# Replacements at the interface of a nanobody and a DUF6966 protein

The starting design is a 118-residue nanobody (VHH) set against helices and loops of its target, a DUF6966 domain-containing protein from Alphaproteobacteria.

Target sequence: MLHPDVAELLEALRGLERLLFEQGINTWAARLKQAADNIEKSDAYGLQQFLSMFGGMGSLNDLILSQDGKLPIEENEQLNSLRSKAWSLANNLRREIL

Starting design: ELQLVESGGGLVQAGGSLTVSCAASGRTSLISQMGWSRQAPGKERELVAVITRSGGPAYADTVKGRFTISRDNAKNTLYLQMNSLKPEDTAMYYCAAWVLGWGPNTYWGQGTQVTVSG

Folding the sequences together gives this model.
Amino acid sequence: MLHPDVAELLEALRGLERLLFEQGINTWAARLKQAADNIEKSDAYGLQQFLSMFGGMGSLNDLILSQDGKLPIEENEQLNSLRSKAWSLANNLRREIL
Amino acid sequence: ELQLVESGGGLVQAGGSLTVSCAASGRTSLISQMGWSRQAPGKERELVAVITRSGGPAYADTVKGRFTISRDNAKNTLYLQMNSLKPEDTAMYYCAAWVLGWGPNTYWGQGTQVTVSG
Repeated sequence: MLHPDVAELLEALRGLERLLFEQGINTWAARLKQAADNIEKSDAYGLQQFLSMFGGMGSLNDLILSQDGKLPIEENEQLNSLRSKAWSLANNLRREIL
Repeated sequence: ELQLVESGGGLVQAGGSLTVSCAASGRTSLISQMGWSRQAPGKERELVAVITRSGGPAYADTVKGRFTISRDNAKNTLYLQMNSLKPEDTAMYYCAAWVLGWGPNTYWGQGTQVTVSG
């Protein structure tokens, strides 16, 4: 049985994966899938993979969705919500392990 | 709590320039992205510009080349420099902030009116 925080993190990561795949951002979606798969198998490397995606220019945290010359409000809010939830859960888990 | 207050709106002639500002206060340390949306009478709200903490901007095509978004992270202030203004830019302009962490992750200001005549 997965710890509730781990299960919630996986749900957020799977949501991010689906959103980015639907937006055609397949490289990020694949990286998120790989991290989530490792976390699901209780491989702590998956947690490190995900947290390493946050940084400066070109990072997951720097991503803004655009489509047909517009900045879609709902999709960017969904991205921000899922990204923030996953970040918070991952940082909590990292503190507990270290 | 995060609070956003816009200022700098007003009446300007077509072809003119105007800068609007947004001051953020409260829990500002987790702000990851900020942006500007606008809403004209009878229209849906439109996100026109976004900027990340690293300073990477993105624009809607309707304003690209005319509007410049910038942020001063030390002052927690967001700017939108609007040049070559057109009557169709007339709208209420709203500041947005997206934050990491627990709780609400999206904050909007109450808006500042920009009216372009002529």

All structures and binding outcomes here are computed rather than measured. Residues belong to the binder unless marked as the target's.

In CDR2, T52 and S54 hydrogen-bond to target D62, while V50 and A58 lie against target I64. Q33 of CDR1 bonds to the backbone of target L63. CDR3 follows the helix bearing target N80, S84, W87 and S88, and framework residues R45, L47 and D61 meet the stretch from target G69 to I73. This design is the first reference, and each variant that improves on the reference takes its place.

## G56→R + A58→V

The predicted effect of G56→R + A58→V is to strengthen binding. G56 only grazes target I64, whereas arginine forms a salt bridge with target D62 and bonds to its backbone. Valine keeps alanine's contact with target I64 and also reaches target L71. Either charge pairing or fuller hydrophobic packing could account for the gain, and both replacements are kept.

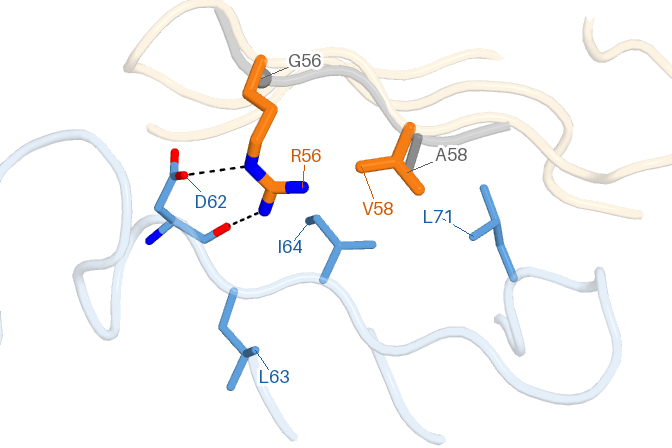
G56→R + A58→V beside target D62, I64 and L71, with old side chains gray, new ones orange and target residues blue. The close-ups each come from a single predicted structure, whose polar contacts are dashed; the text follows the consensus of the predictions, so the two can differ.

## S32→N

With S32→N introduced, computed affinity rises. Serine scarcely reaches target N61, but the longer asparagine rests against it and hydrogen-bonds to its side chain and backbone. An amide can both donate and accept hydrogen bonds, which probably suits this partner. N32 joins the reference.

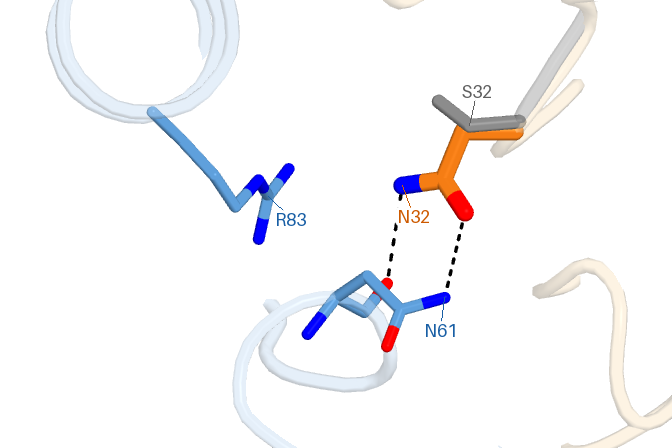
S32→N near target N61 and R83.

## T52→K + R56→K

Once T52→K + R56→K is in the sequence, expected affinity is far lower. K52 still lies against target D62 and I64 but lacks threonine's hydrogen bond, and K56 makes no lasting contact in place of arginine's salt bridge. Positive charge alone seems insufficient around target D62. The reference stands.

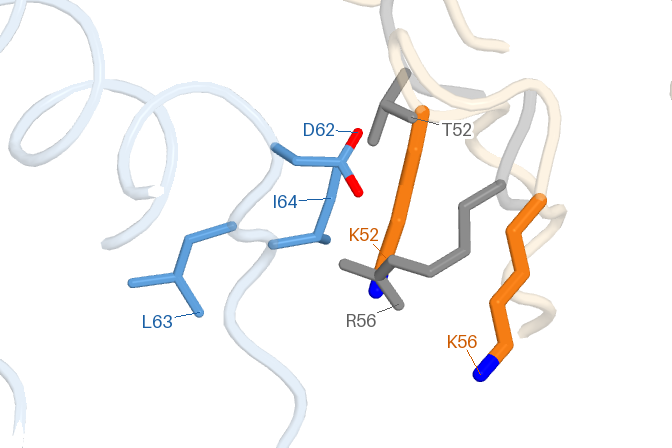
T52→K + R56→K near target D62, L63 and I64.

## V99→T + W102→P

By the model's reckoning, the V99→T + W102→P variant binds about as well as the reference. Threonine, like valine, only brushes target N80 and S84. Proline gives up tryptophan's packing against target S88 and L89, suggesting that the large ring is dispensable. The variant is not adopted.

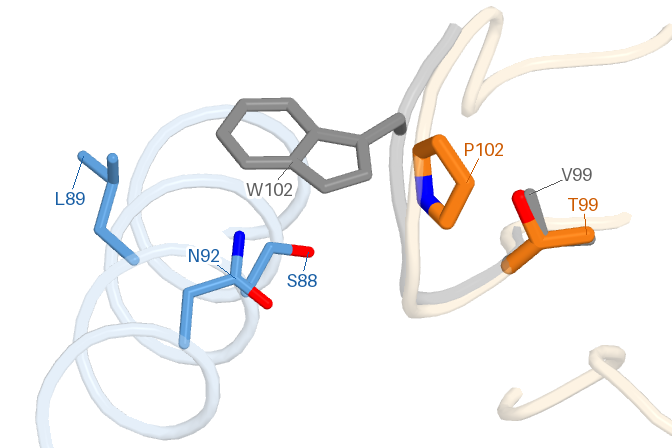
V99→T + W102→P with target S88, L89 and N92.

## V99→T + W102→P + N105→S

What V99→T + W102→P + N105→S does to predicted binding is strengthen it. Serine loses asparagine's hydrogen bonds to target N80 and S84, but the T99 backbone now bonds to target S84, and L100 gains contact with target R83. Only N105→S distinguishes this variant from the previous one, so it makes the difference in this setting, perhaps by letting CDR3 settle against the helix. All three replacements are carried forward.

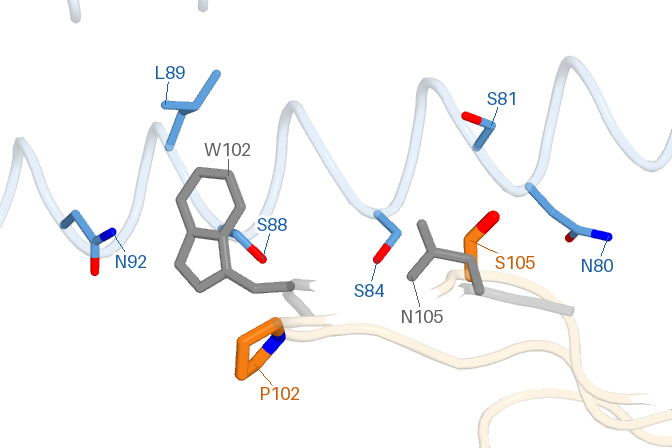
N105→S and W102→P along target N80, S81, S84, S88 and L89.

## R56→Q + T106→L

With R56→Q + T106→L introduced, modelled affinity falls. Neutral glutamine rests against target M57, abandoning the salt bridge and hydrogen bond to target D62. Leucine brings a nonpolar group against the charged target E77. Either could be costly, and neither is kept.

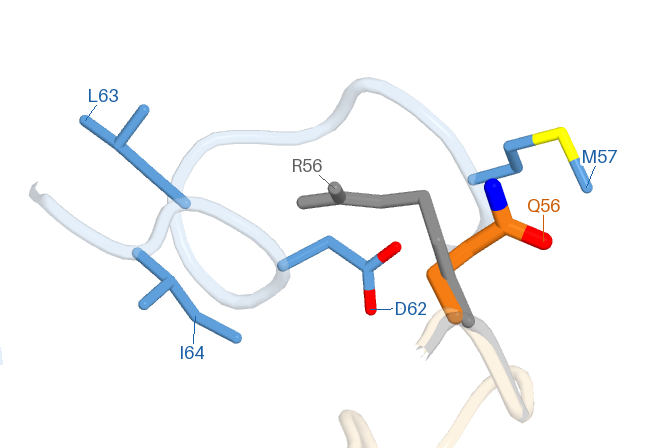
R56→Q near target M57 and D62.

## T99→Q

Once T99→Q is in place, predicted affinity is essentially unchanged. The backbone hydrogen bond to target S84 fades to a light touch, so that bond alone appears to matter little. T99 stays.

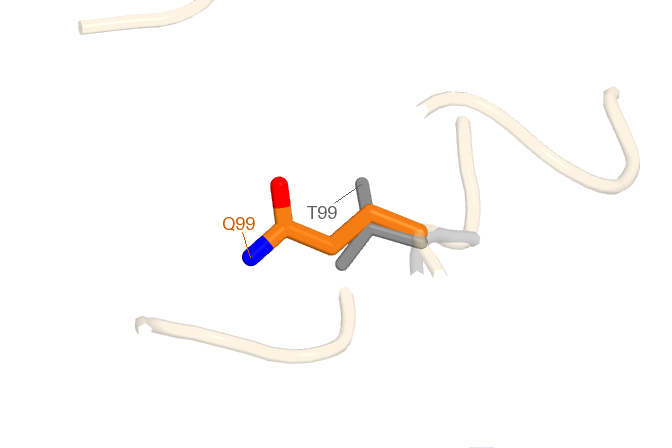
T99→Q, with no target residue close enough to be drawn.

## S54→T

The S54→T variant is computed to bind about as well as the reference. Both side chains carry a hydroxyl and both residues bond to target D62, which probably explains the tolerance, although packing shifts from target M57 to target G56. S54 is retained.

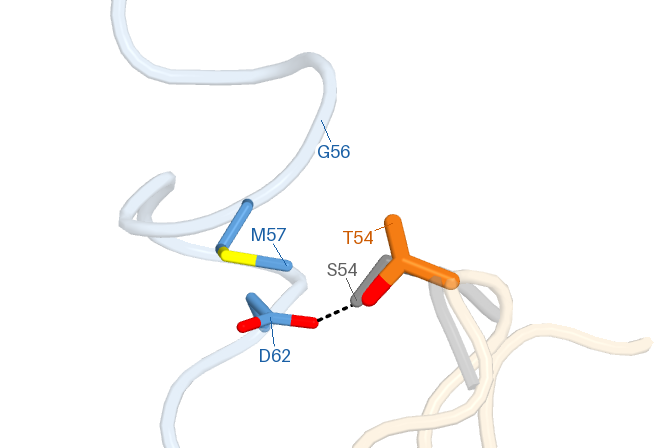
S54→T beside target G56, M57 and D62.

## N32→S + Q33→A

The expected effect of N32→S + Q33→A is to weaken binding. Serine loses the hydrogen bonds to target N61, and alanine loses glutamine's bonds to the backbone of target N61 and L63, along with its contact with target I64. The shorter side chains apparently cannot span the gap, and both amides remain in the reference.

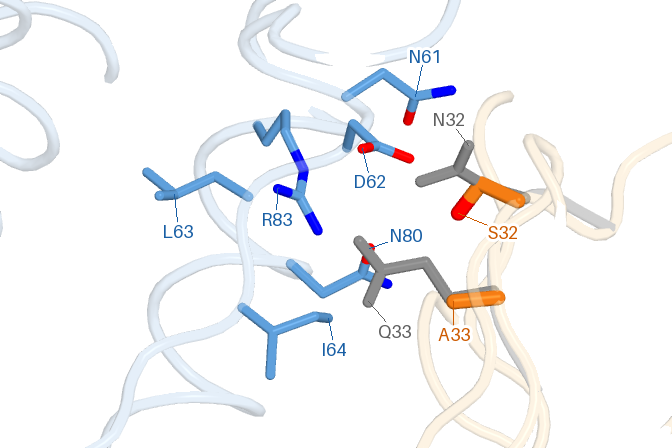
N32→S + Q33→A near target N61, L63, I64 and N80.

## L30→I + N32→S + S105→N

With L30→I + N32→S + S105→N introduced, predicted affinity drops. Position 30 has no stable contact either way, and S32 again forfeits the bonds to target N61. N105 recovers its bonds to target N80 and S84, but L100 leaves target R83 and G101 loses its bond to target S88. Either reversion may contribute, and the variant is set aside.

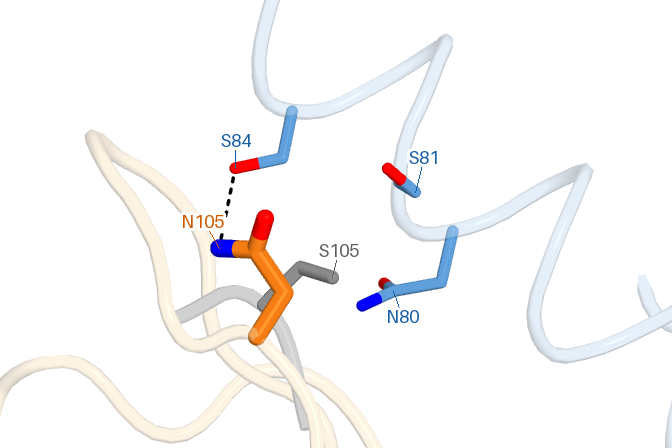
S105→N beside target N80, S81 and S84.

## N32→T

Once N32→T is in the sequence, computed affinity is lower. Threonine still touches target N61 but makes no hydrogen bond to it. This single replacement suggests that asparagine's value lies in its bonding more than its bulk. N32 stays.

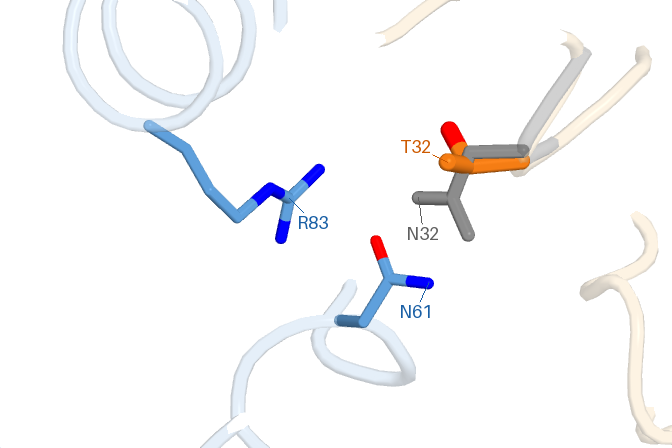
N32→T near target N61 and R83.

## T52→I + G101→R

The model rates the T52→I + G101→R variant a far weaker binder than the reference. Isoleucine preserves packing against target D62 and I64 but has no hydroxyl. Target D62 loses its hydrogen bonds from positions 52 and 54 and its salt bridge with R56, suggesting that the whole polar cluster is disturbed. R101 keeps the backbone bond to target S84 but loses that to target S88. Neither replacement is kept.

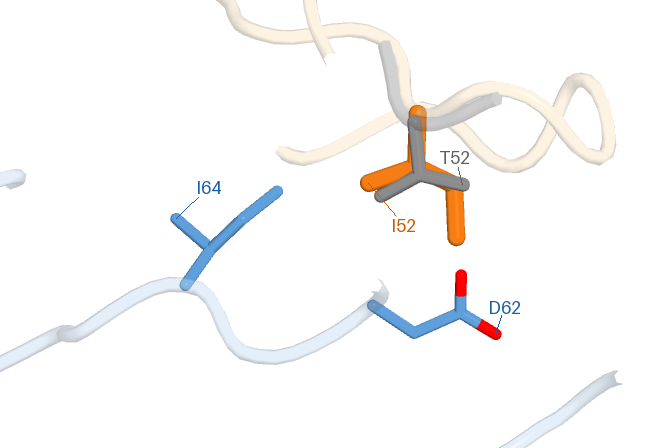
T52→I against target D62 and I64.

## T52→I + T99→S + G101→K

What T52→I + T99→S + G101→K does to modelled binding is weaken it greatly. The same bonds to target D62 disappear. Positions 99 and 101 also lose their backbone bonds to the helix, although K101 meets target W87 and L100 gains a bond to target S84. The recurring damage points toward I52 without isolating it. The reference is unchanged.

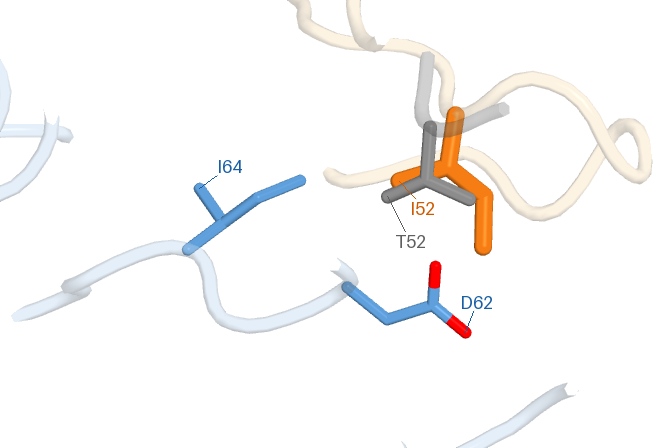
T52→I with target D62 and I64.

## T52→H + R56→F + G101→H

With T52→H + R56→F + G101→H introduced, expected affinity falls steeply. H52 touches target D62 without bonding, F56 trades the salt bridge for contact with target M57, and H101 loses the backbone bond to target S88. These rings seem poor substitutes for the groups that hold target D62, and the variant is discarded.

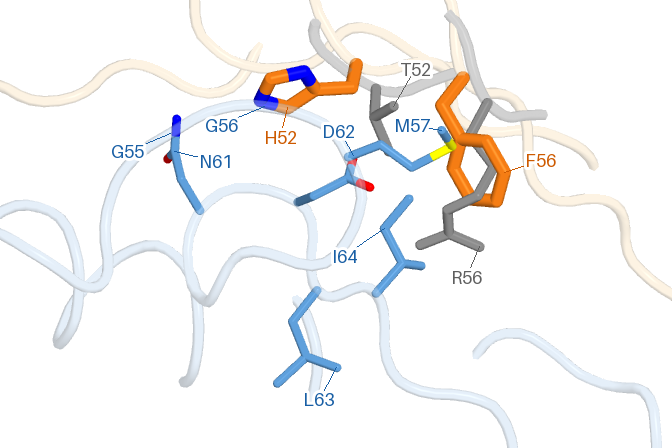
T52→H and R56→F among target M57, N61, D62 and I64.

## N32→S + L100→I + S105→K

Once N32→S + L100→I + S105→K is in place, predicted affinity is lower. L100 nestles among target F54, N61, R83, S84 and W87, whereas isoleucine only skims target S84, perhaps because it branches closer to the backbone. Positions 32 and 33 also lose their hydrogen bonds, and K105 finds no stable partner, so the cost cannot be assigned to one replacement. None is retained.

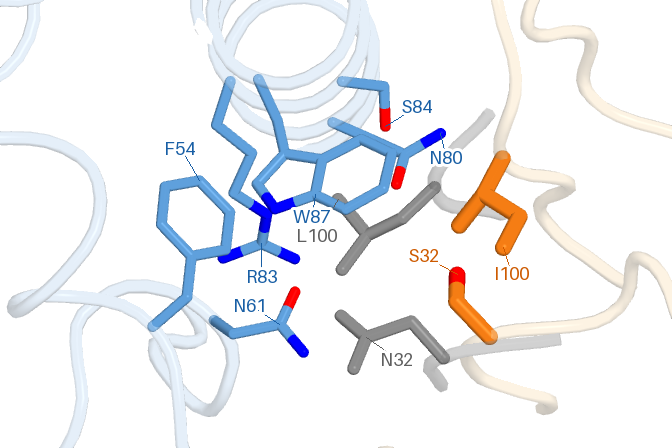
L100→I and N32→S among target F54, N61, R83, S84 and W87.

## L30→I + V58→E

By the model's reckoning, the L30→I + V58→E variant roughly matches the reference. Position 30 still makes no lasting contact, and glutamate lies against target I64 as valine does, presumably through its methylene groups. The reference keeps L30 and V58.

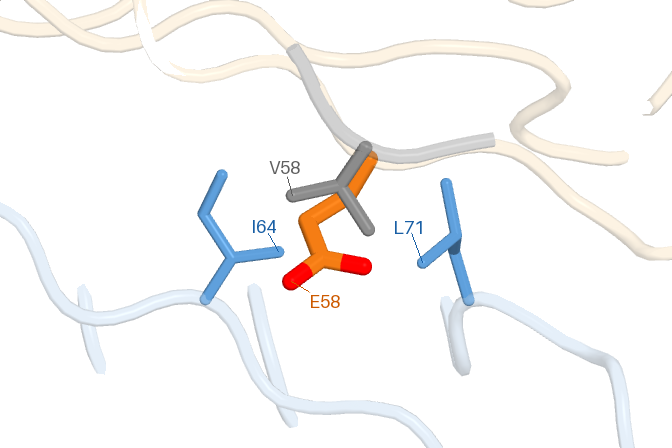
V58→E beside target I64 and L71.

## R53→N + T106→S

The computed effect of R53→N + T106→S is to strengthen binding. Arginine only brushes target D62, while the compact asparagine fits against target N61 and D62 and bonds to the backbone of target G55 and D62. Serine turns a marginal contact with target E77 into a hydrogen bond, and W98 gains one there too. Either site may supply the improvement, and both replacements enter the reference.

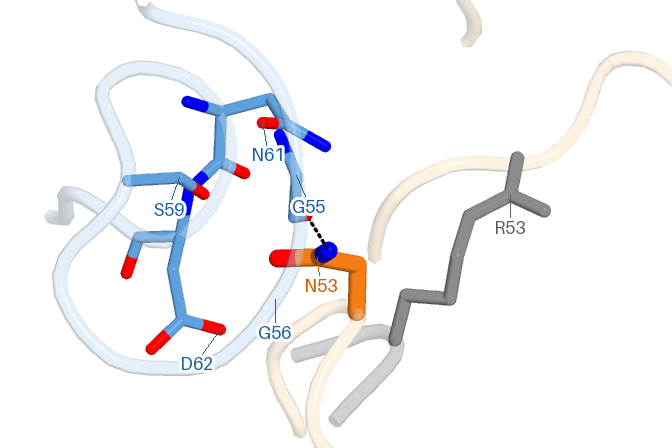
R53→N near target G55, N61 and D62.

## N32→G + N53→Q

With N32→G + N53→Q introduced, modelled affinity declines. Glycine loses hold of target N61. Glutamine bonds to that residue but gives up the backbone of target G55 and D62, as though its extra methylene carries the amide out of register. Both asparagines stay.

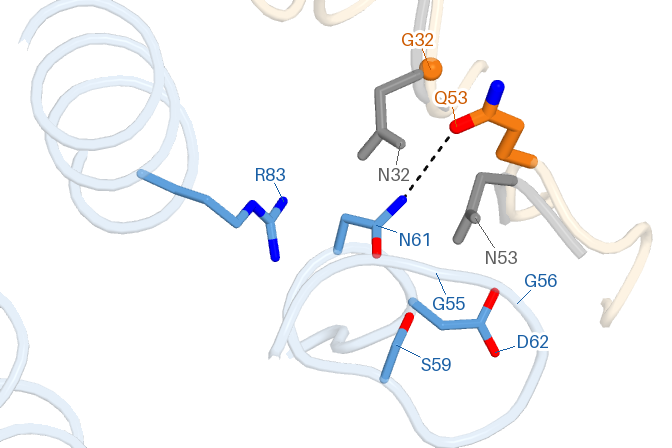
N32→G + N53→Q near target G55, N61, D62 and R83.

## G101→P + S105→M

Once G101→P + S105→M is in the sequence, expected affinity is lower. Proline touches target S84 and S88 without glycine's backbone bonds, plausibly because it lacks an amide hydrogen and restricts the loop. Methionine meets target S81 much as serine does. Farther away, N32 and Q33 lose their bonds to the backbone of target N61 and L63, respectively. Neither replacement is adopted.

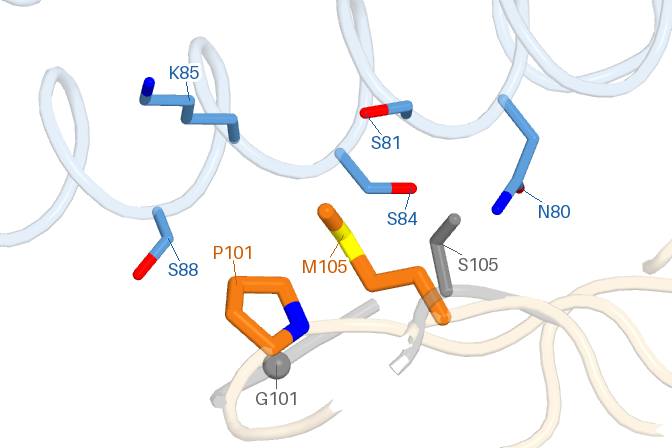
G101→P + S105→M along target S81, S84 and S88, with the old binder laid onto the new pose.

## The final design

The best design overall is: ELQLVESGGGLVQAGGSLTVSCAASGRTSLINQMGWSRQAPGKERELVAVITNSGRPVYADTVKGRFTISRDNAKNTLYLQMNSLKPEDTAMYYCAAWTLGPGPSSYWGQGTQVTVSG

It carries S32→N + R53→N + G56→R + A58→V + V99→T + W102→P + N105→S + T106→S. Its interface is modelled with confidence, and it is predicted to bind far better than the starting design.

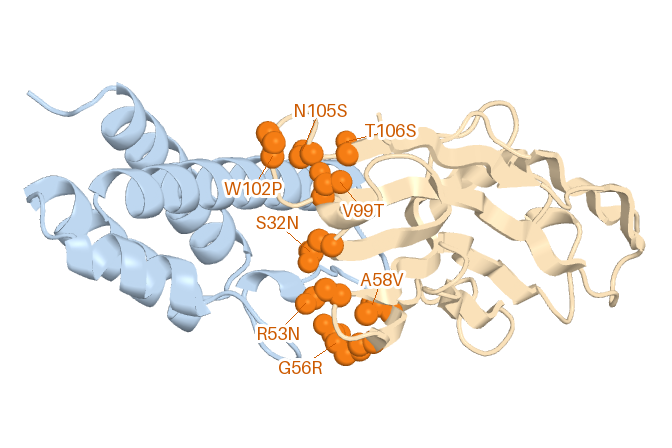
The final complex, with the target pale blue, the binder pale orange and side chains that differ from the start as orange spheres.

## What this target wants from a binder

The predictions favor precisely placed polar groups around target N61 and D62: asparagine at 32 and 53, glutamine at 33, threonine at 52, a small hydroxyl side chain at 54 and arginine at 56. Beside them, L47, V50 and V58 cover the hydrophobic patch of target I64, L71 and I73. Along the helix, the favored pattern is leucine at 100, glycine at 101 with its backbone free to bond, and serine at 105 and 106. Positions 30, 58, 99 and 102 appear more tolerant.

The predictions disfavor removing the amide at 32 or the salt bridge at 56. Variants that replace G101 also fare worse, and all those with a larger residue at 52 fare far worse, although neither position is changed alone. Above all, they favor leaving the hydrogen bonds around target D62 intact.